Target, a lipocalin-like protein from Sphingobacterium: MITQLQKQYGGTWIDRKTTRCLQITFDNDQFVTIIDWTRKYQSREHGDVYKAYIKKDTLVMPEDKDHHAPYSEITIENNKLIYRTKSTGIQKISIWDKQVFSRK

Starting nanobody, numbered sequentially: QVQLQESGGGLVQAGGSLRLSCAASGSIYRIIGMGWYRQAPGKQRELVAHSGSDQPPKYADSVKGRFTISRDNAKNTVYLQMNSLKPEDTAVYYCNAVVGRPRAGYDEYWGQGTQVTVSS

Co-folded model of the target and the binder:
Amino acid sequence: MITQLQKQYGGTWIDRKTTRCLQITFDNDQFVTIIDWTRKYQSREHGDVYKAYIKKDTLVMPEDKDHHAPYSEITIENNKLIYRTKSTGIQKISIWDKQVFSRK
Amino acid sequence: QVQLQESGGGLVQAGGSLRLSCAASGSIYRIIGMGWYRQAPGKQRELVAHSGSDQPPKYADSVKGRFTISRDNAKNTVYLQMNSLKPEDTAVYYCNAVVGRPRAGYDEYWGQGTQVTVSS
């Protein structure tokens, strides 16, 4: 199971519109490490580094209110990486922002 | 919210120099880039110079060798040193800041613009 998920998710992904890049590396059967940078403005070394939990076939980043980090999920659909982030709009209405990445 | 305060524009003779400044303030998680754009009447806004966090600055071909971008990260401030100014540099110059959000990409912020006029 983890080997299949490593093949599906592992490696480097890019959203070519924004040049946002994700490098996904499996730590173990519970976590992945994501390096998240925008190539137009940053090297990978200057990007955000965070963990995602492996929940079945979804990568999950729980909300962290202490660090103002929103809840997010990552899935694979039709060989694209789909990054969905929950945000709170005006009037406390939750909305999902979606960003699509291709393999680099 | 992030606010950008520009200064340093004005009227100058051709061959002269000006130094633009732009300070960012407000709720800033991380600035990943700051830069300058300009727009002359009847033209599209164009990049002049941009400084990312750890990459060499980028410049428009028309300003290379004459303009220098620099940053003071402790003050969240970007500068544009403009030397050997030409009448075709006449434009409104806009500060741009690219500010990251944790695990959510970035937002862009713009200043109100400062006029630079280069007389022949």

All structures were computed, and every change in binding reflects a model's assessment of the predicted interface rather than a measurement.

## Step 1

K58I+P102A gave a large predicted loss, and the nanobody could no longer be placed reliably. Its Lys58 in CDR2 had only grazed target Lys40, whereas Pro102 in CDR3 had rested against target His68 and Ala69. Alanine may have loosened CDR3, but neither replacement was tested alone.

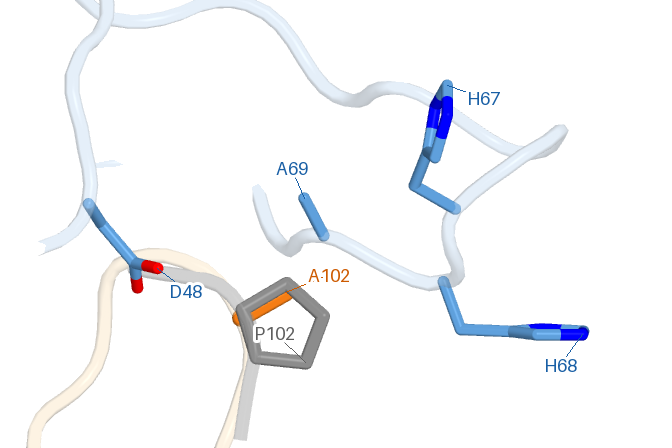
P102A near target Asp48, His67, His68 and Ala69, with the old side chain gray, the new one orange and target residues blue. The close-ups each come from a single predicted structure, whose polar contacts are dashed; a bond that most other predictions lack is treated as absent in the text.

## Step 2

S53D+R101I+G105L came out ahead in the prediction and became the parent. In CDR2, Asp53 kept the backbone hydrogen bond to target Tyr41 and added bonding and packing with target Gln42. In CDR3, Leu105 lay against target Thr18 and Arg20, covering surface that glycine had scarcely reached. Ile101, like the arginine before it, only brushed target Asp48. Either set of new contacts could have contributed.

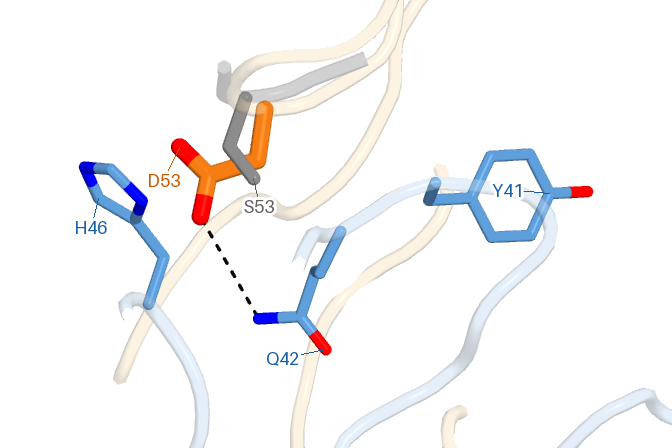
S53D with target Tyr41, Gln42 and His46.

## Step 3

With L105Q+Y106N, predicted affinity fell. Binder Gln105 contacted target Gln99 instead of Thr18 and Arg20. Asn106 hydrogen-bonded to target Thr38 but gave up the tyrosine's packing against Thr18, Thr38 and Tyr41. Binder Arg103 also lost its backbone bond to target Arg20. The polar pair apparently did not compensate for the lost packing.

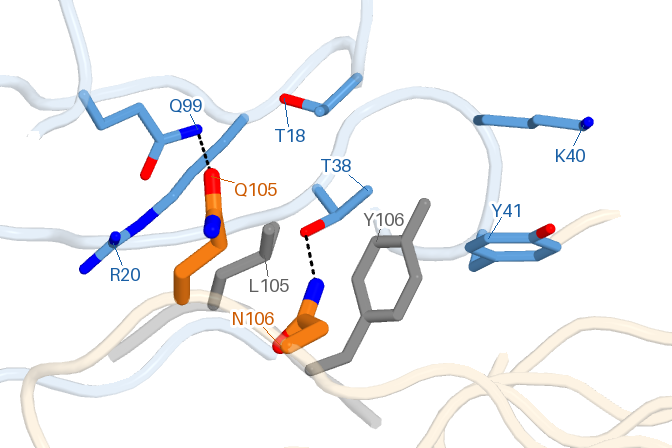
L105Q+Y106N with target Thr18, Arg20, Thr38, Lys40, Tyr41 and Gln99.

## Step 4

Q55T+R103P+L105G underperformed severely in silico, leaving the binding mode uncertain. The parent's Arg103 had hydrogen-bonded through its backbone to target Arg20 and Tyr83, and through its side chain to the backbone of Pro62, Ala69 and Pro70. Proline lacks both that reach and the donor groups. The binder also gave up Leu105 and shortened Gln55, which had contacted target Tyr41 and Gln42.

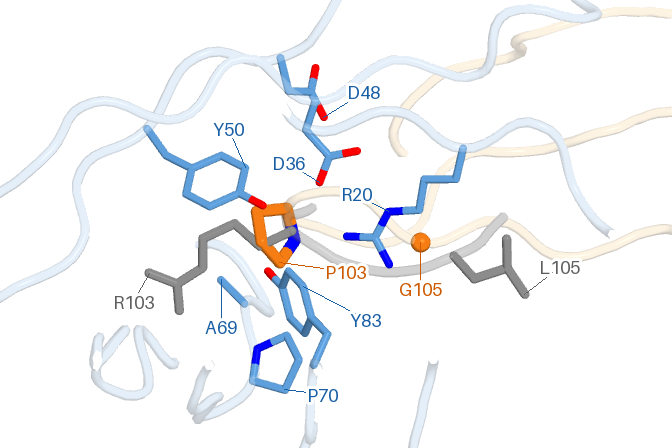
R103P+L105G laid onto the parent's pose, with target Arg20, Asp36, Asp48, Tyr50, Ala69, Pro70 and Tyr83.

## Step 5

G52A+I101N produced a predicted gain and was carried forward as the parent. The methyl group of binder Ala52 met target Tyr41, which glycine had hardly touched, and binder Asp54 gained a backbone bond to the same residue. Meanwhile, binder His50 lost its packing on Tyr41, and Asp53 its contacts with target Gln42. Asn101 remained peripheral, so a closer CDR2 fit was a plausible but unproven cause.

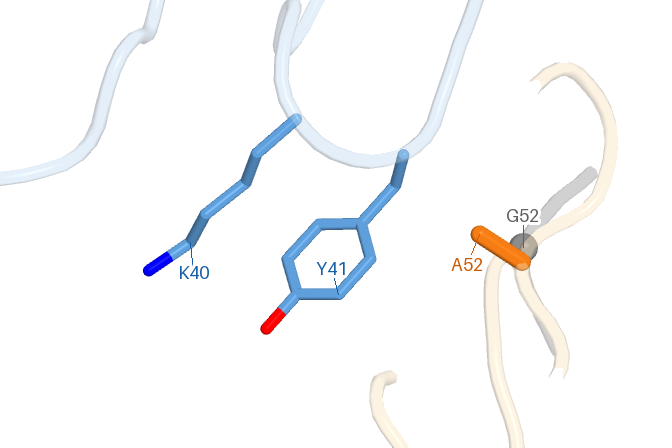
G52A with target Lys40 and Tyr41.

## Step 6

Predicted affinity dropped sharply with D54L+R103E+L105G, and no dependable complex emerged. Binder Asp54 had hydrogen-bonded to target Ser43 and His46, which a leucine side chain cannot do. Glu103 offered acceptors where arginine had donated bonds to the target backbone, and Gly105 removed the leucine's packing surface. Any of these could have mattered.

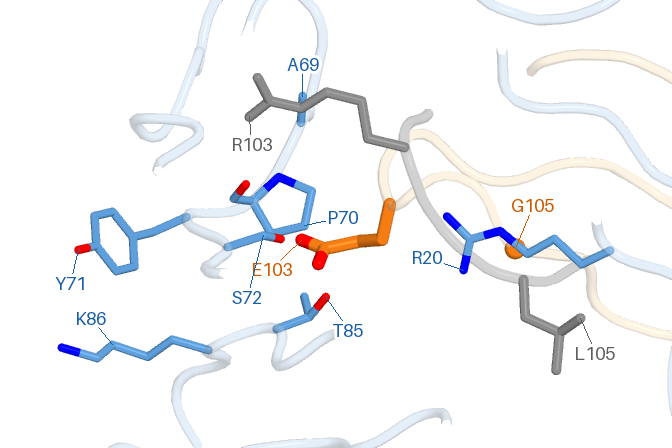
R103E+L105G laid onto the parent's pose, with target Arg20, Ala69, Pro70, Tyr71, Ser72, Thr85 and Lys86.

## Step 7

Y29F+D53R+V98L came out far behind in the prediction, with no trustworthy placement. In CDR1, phenylalanine lacked the hydroxyl that Tyr29 could offer target Asp48. Binder Asp53 and Val98 had both adjoined target Tyr41, so their longer replacements may have crowded it. The individual effects were unresolved.

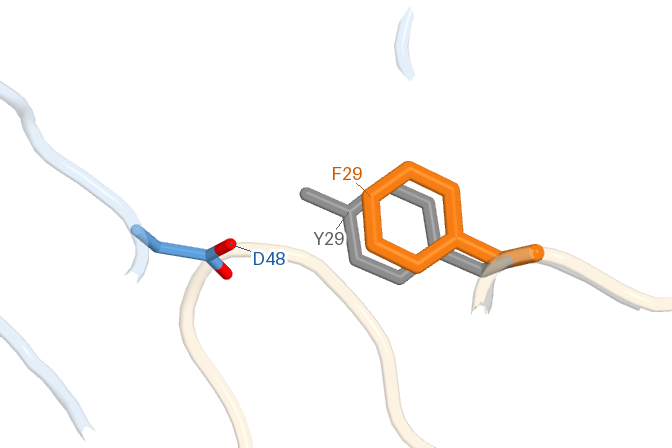
Y29F laid onto the parent's pose, with target Asp48.

## Step 8

A large predicted loss followed Q55G+R103G+L105G, and the model could not settle on a complex. Binder Gln55 had bonded to the backbone of target Arg39 and lain against Tyr41, while Arg103 had packed against target Tyr50 and Ala69. With Leu105 also gone, the glycines probably left CDR2 and CDR3 both smaller in contact area and more flexible.

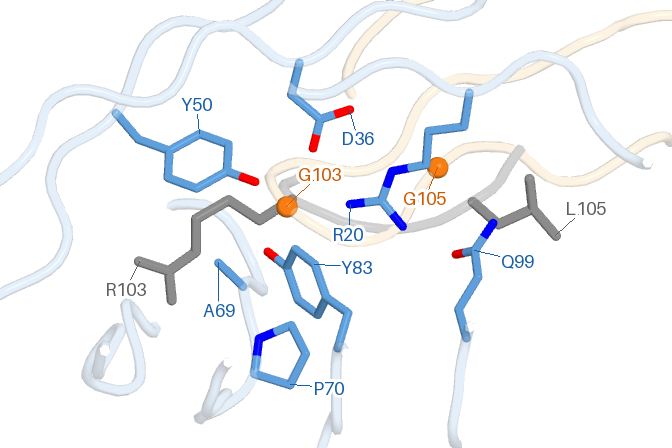
R103G+L105G with target Arg20, Asp36, Tyr50, Ala69, Pro70, Tyr83 and Gln99.

## Step 9

D54L+P102K+Y106H fell well short of the parent in silico and yielded no reliable pose. Binder Leu54 again lacked the polar group that had engaged target Ser43 and His46. Lys102 substituted a flexible, charged chain for the ring beside target His68 and Ala69, and His106 offered less surface than tyrosine. The loss could not be assigned to one position.

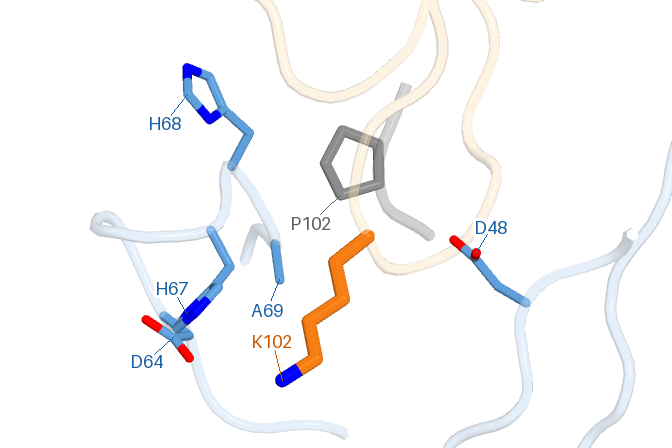
P102K with target Asp48, Asp64, His67, His68 and Ala69.

## Step 10

H50R+L105R lowered predicted affinity greatly. Binder Arg50 packed against target Lys40 and Tyr41, but brought its positive charge close to the lysine's. Arg105 formed a salt bridge with target Asp97 in place of leucine's packing on Thr18 and Arg20. Binder Tyr29 also disengaged from target Asp48, and Tyr106 from target Tyr41. Repulsion and these losses seemingly outweighed the new ion pair.

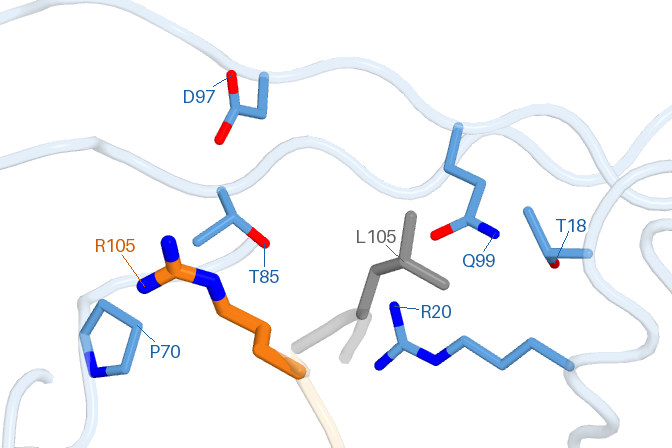
L105R with target Thr18, Arg20, Pro70, Thr85, Asp97 and Gln99.

## Step 11

R30G+R103Y+Y106W brought a steep predicted loss, and the docking became uncertain. Glycine removed the CDR1 side chain that had formed a salt bridge with target Asp48 and bonded to the His46 backbone. Binder Tyr103 was unlikely to reproduce arginine's hydrogen bonds, and Trp106 may have been too large for the tyrosine's site.

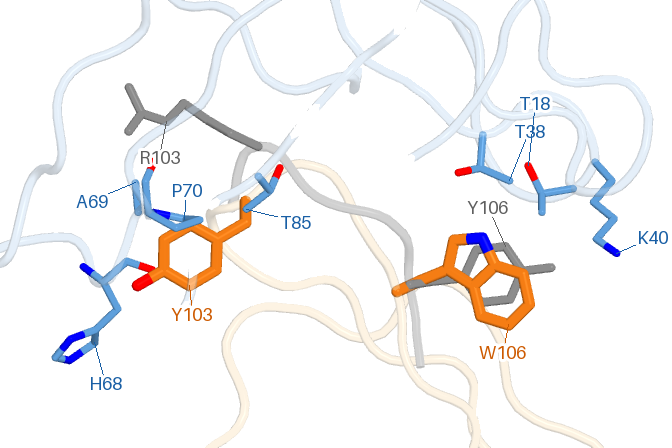
R103Y+Y106W laid onto the parent's pose, with target Thr18, Thr38, Lys40, His68, Ala69, Pro70 and Thr85.

## Step 12

The double reversion A52G+L105G underperformed in silico. The glycines made only marginal contact with target Tyr41 and Arg20, respectively. Binder His50 and Asp53 recovered their earlier contacts, but Asp54 lost its backbone bond to target Tyr41, and Arg103 its bonds to target Ala69 and Tyr83. Ala52 and Leu105 were therefore favored as a pair, perhaps partly because they positioned their neighbors.

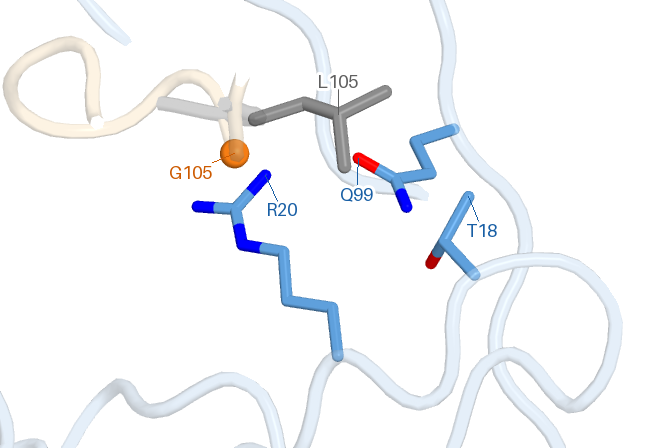
L105G with target Thr18, Arg20 and Gln99.

## Step 13

The prediction put H50F+L105S+Y106Q far behind, without a credible binding mode. Binder His50 had been only lightly in contact with target Tyr41, so its contacts explained little. As in step 3, polar residues displaced binder Leu105 and Tyr106, plausibly weakening the packing around target Thr18, Arg20 and Thr38.

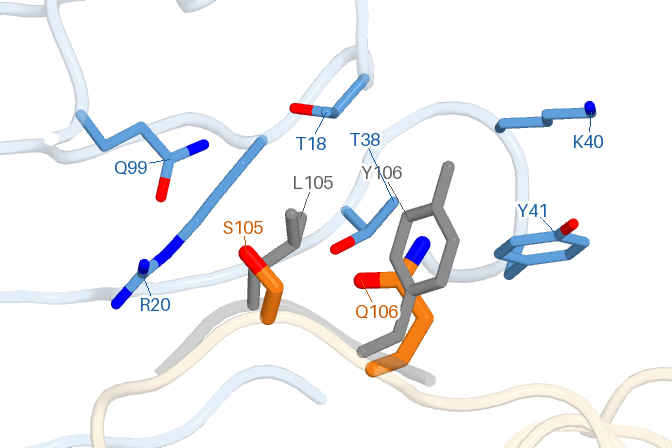
L105S+Y106Q with target Thr18, Arg20, Thr38, Lys40, Tyr41 and Gln99.

## Step 14

For I32F+D54Q, predicted affinity fell markedly and the nanobody's position was ill-defined. Ile32 in CDR1 had fitted against target Tyr41 and Gln42, where an aromatic ring may not have had room. Binder Gln54 remained polar but was longer than aspartate and uncharged, possibly spoiling the bonds to target Ser43 and His46.

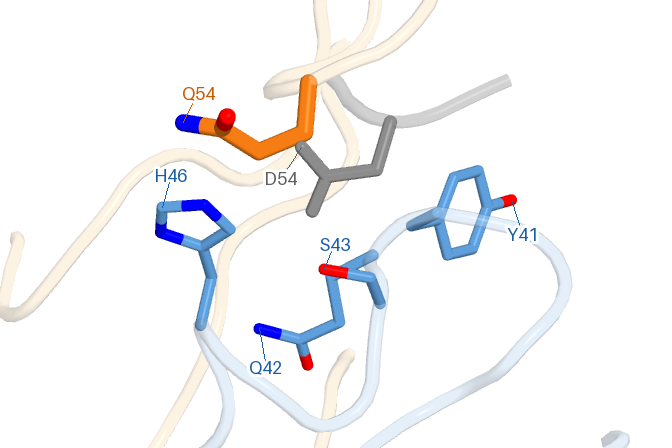
D54Q with target Tyr41, Gln42, Ser43 and His46.

## Step 15

H50F+Q55W also underperformed by a wide margin in silico, with no convincing complex. Both replacements put larger, more hydrophobic rings on the binder near target Tyr41, and tryptophan removed the amide that had bonded to the target Arg39 backbone. Crowding or the missing bond could have been responsible.

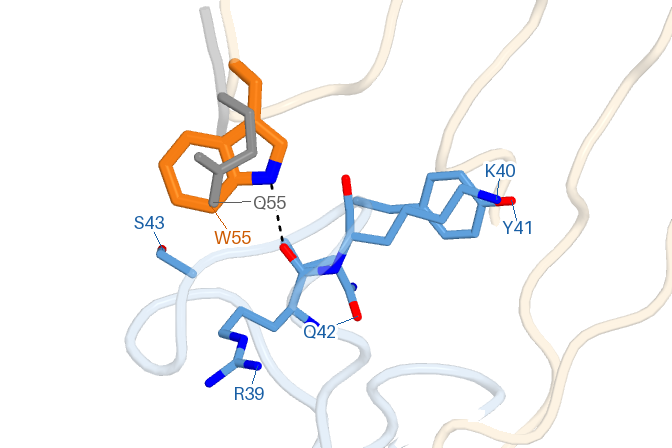
Q55W with target Arg39, Lys40, Tyr41, Gln42 and Ser43.

## Step 16

Y29D+R103L resulted in a large predicted loss and an unresolved pose. Binder Asp29 would have set a negative charge near target Asp48, the tyrosine's former partner. Leu103 retained hydrophobic bulk but could not donate side-chain bonds to the backbone of target Pro62, Ala69 and Pro70.

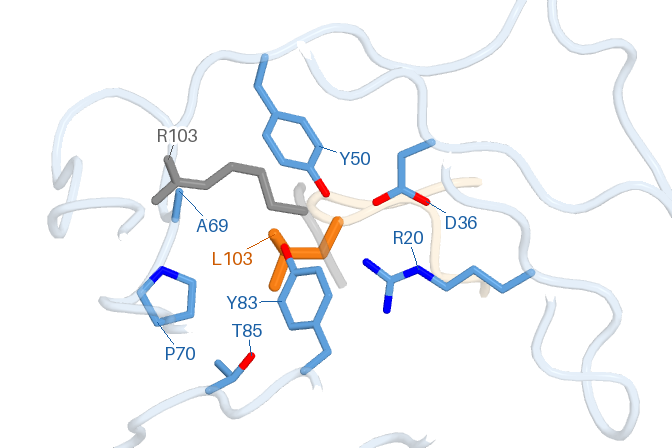
R103L with target Arg20, Asp36, Tyr50, Ala69, Pro70, Tyr83 and Thr85.

## Final design

The best design was that of step 5, carrying G52A+S53D+R101N+G105L relative to the start. It came out far ahead of the starting nanobody in the prediction, and its interface was modelled with confidence.

Final sequence: QVQLQESGGGLVQAGGSLRLSCAASGSIYRIIGMGWYRQAPGKQRELVAHSADDQPPKYADSVKGRFTISRDNAKNTVYLQMNSLKPEDTAVYYCNAVVGNPRALYDEYWGQGTQVTVSS

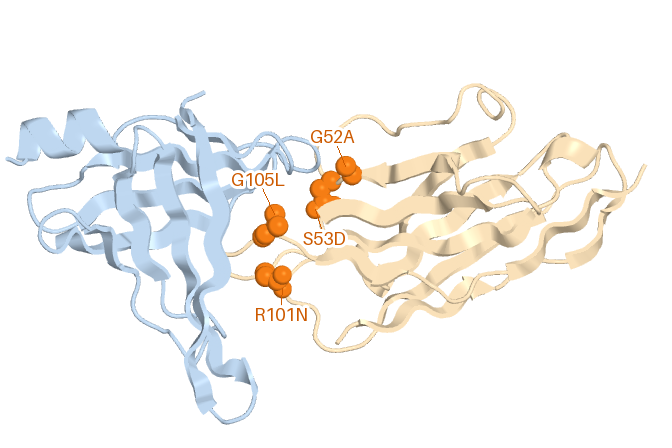
The final complex, with the target pale blue, the binder pale orange and side chains differing from the start as orange spheres.

The predictions favored a binder that surrounded target Tyr41 with compact nonpolar side chains (Ile32, Ala52, Val98) and hydrogen-bonded to the target's Arg39–His46 loop through Asp54, Gln55 and the backbone of Asp53. At target Asp48, they favored the donors Tyr29 and Arg30 of CDR1. In CDR3, they favored Pro102 against target His68 and Ala69, the long, donor-rich Arg103 reaching the target backbone, and the hydrophobic and aromatic pair Leu105 and Tyr106 over target Thr18, Arg20 and Thr38. Binder position 101 contributed little direct contact.

The predictions argued against replacing binder Arg103 or Asp54, putting glycine or polar residues at position 105, adding large side chains around target Tyr41, and placing like charges near target Lys40 or Asp48. Because every step combined replacements, these preferences were inferred from groups of changes rather than established residue by residue.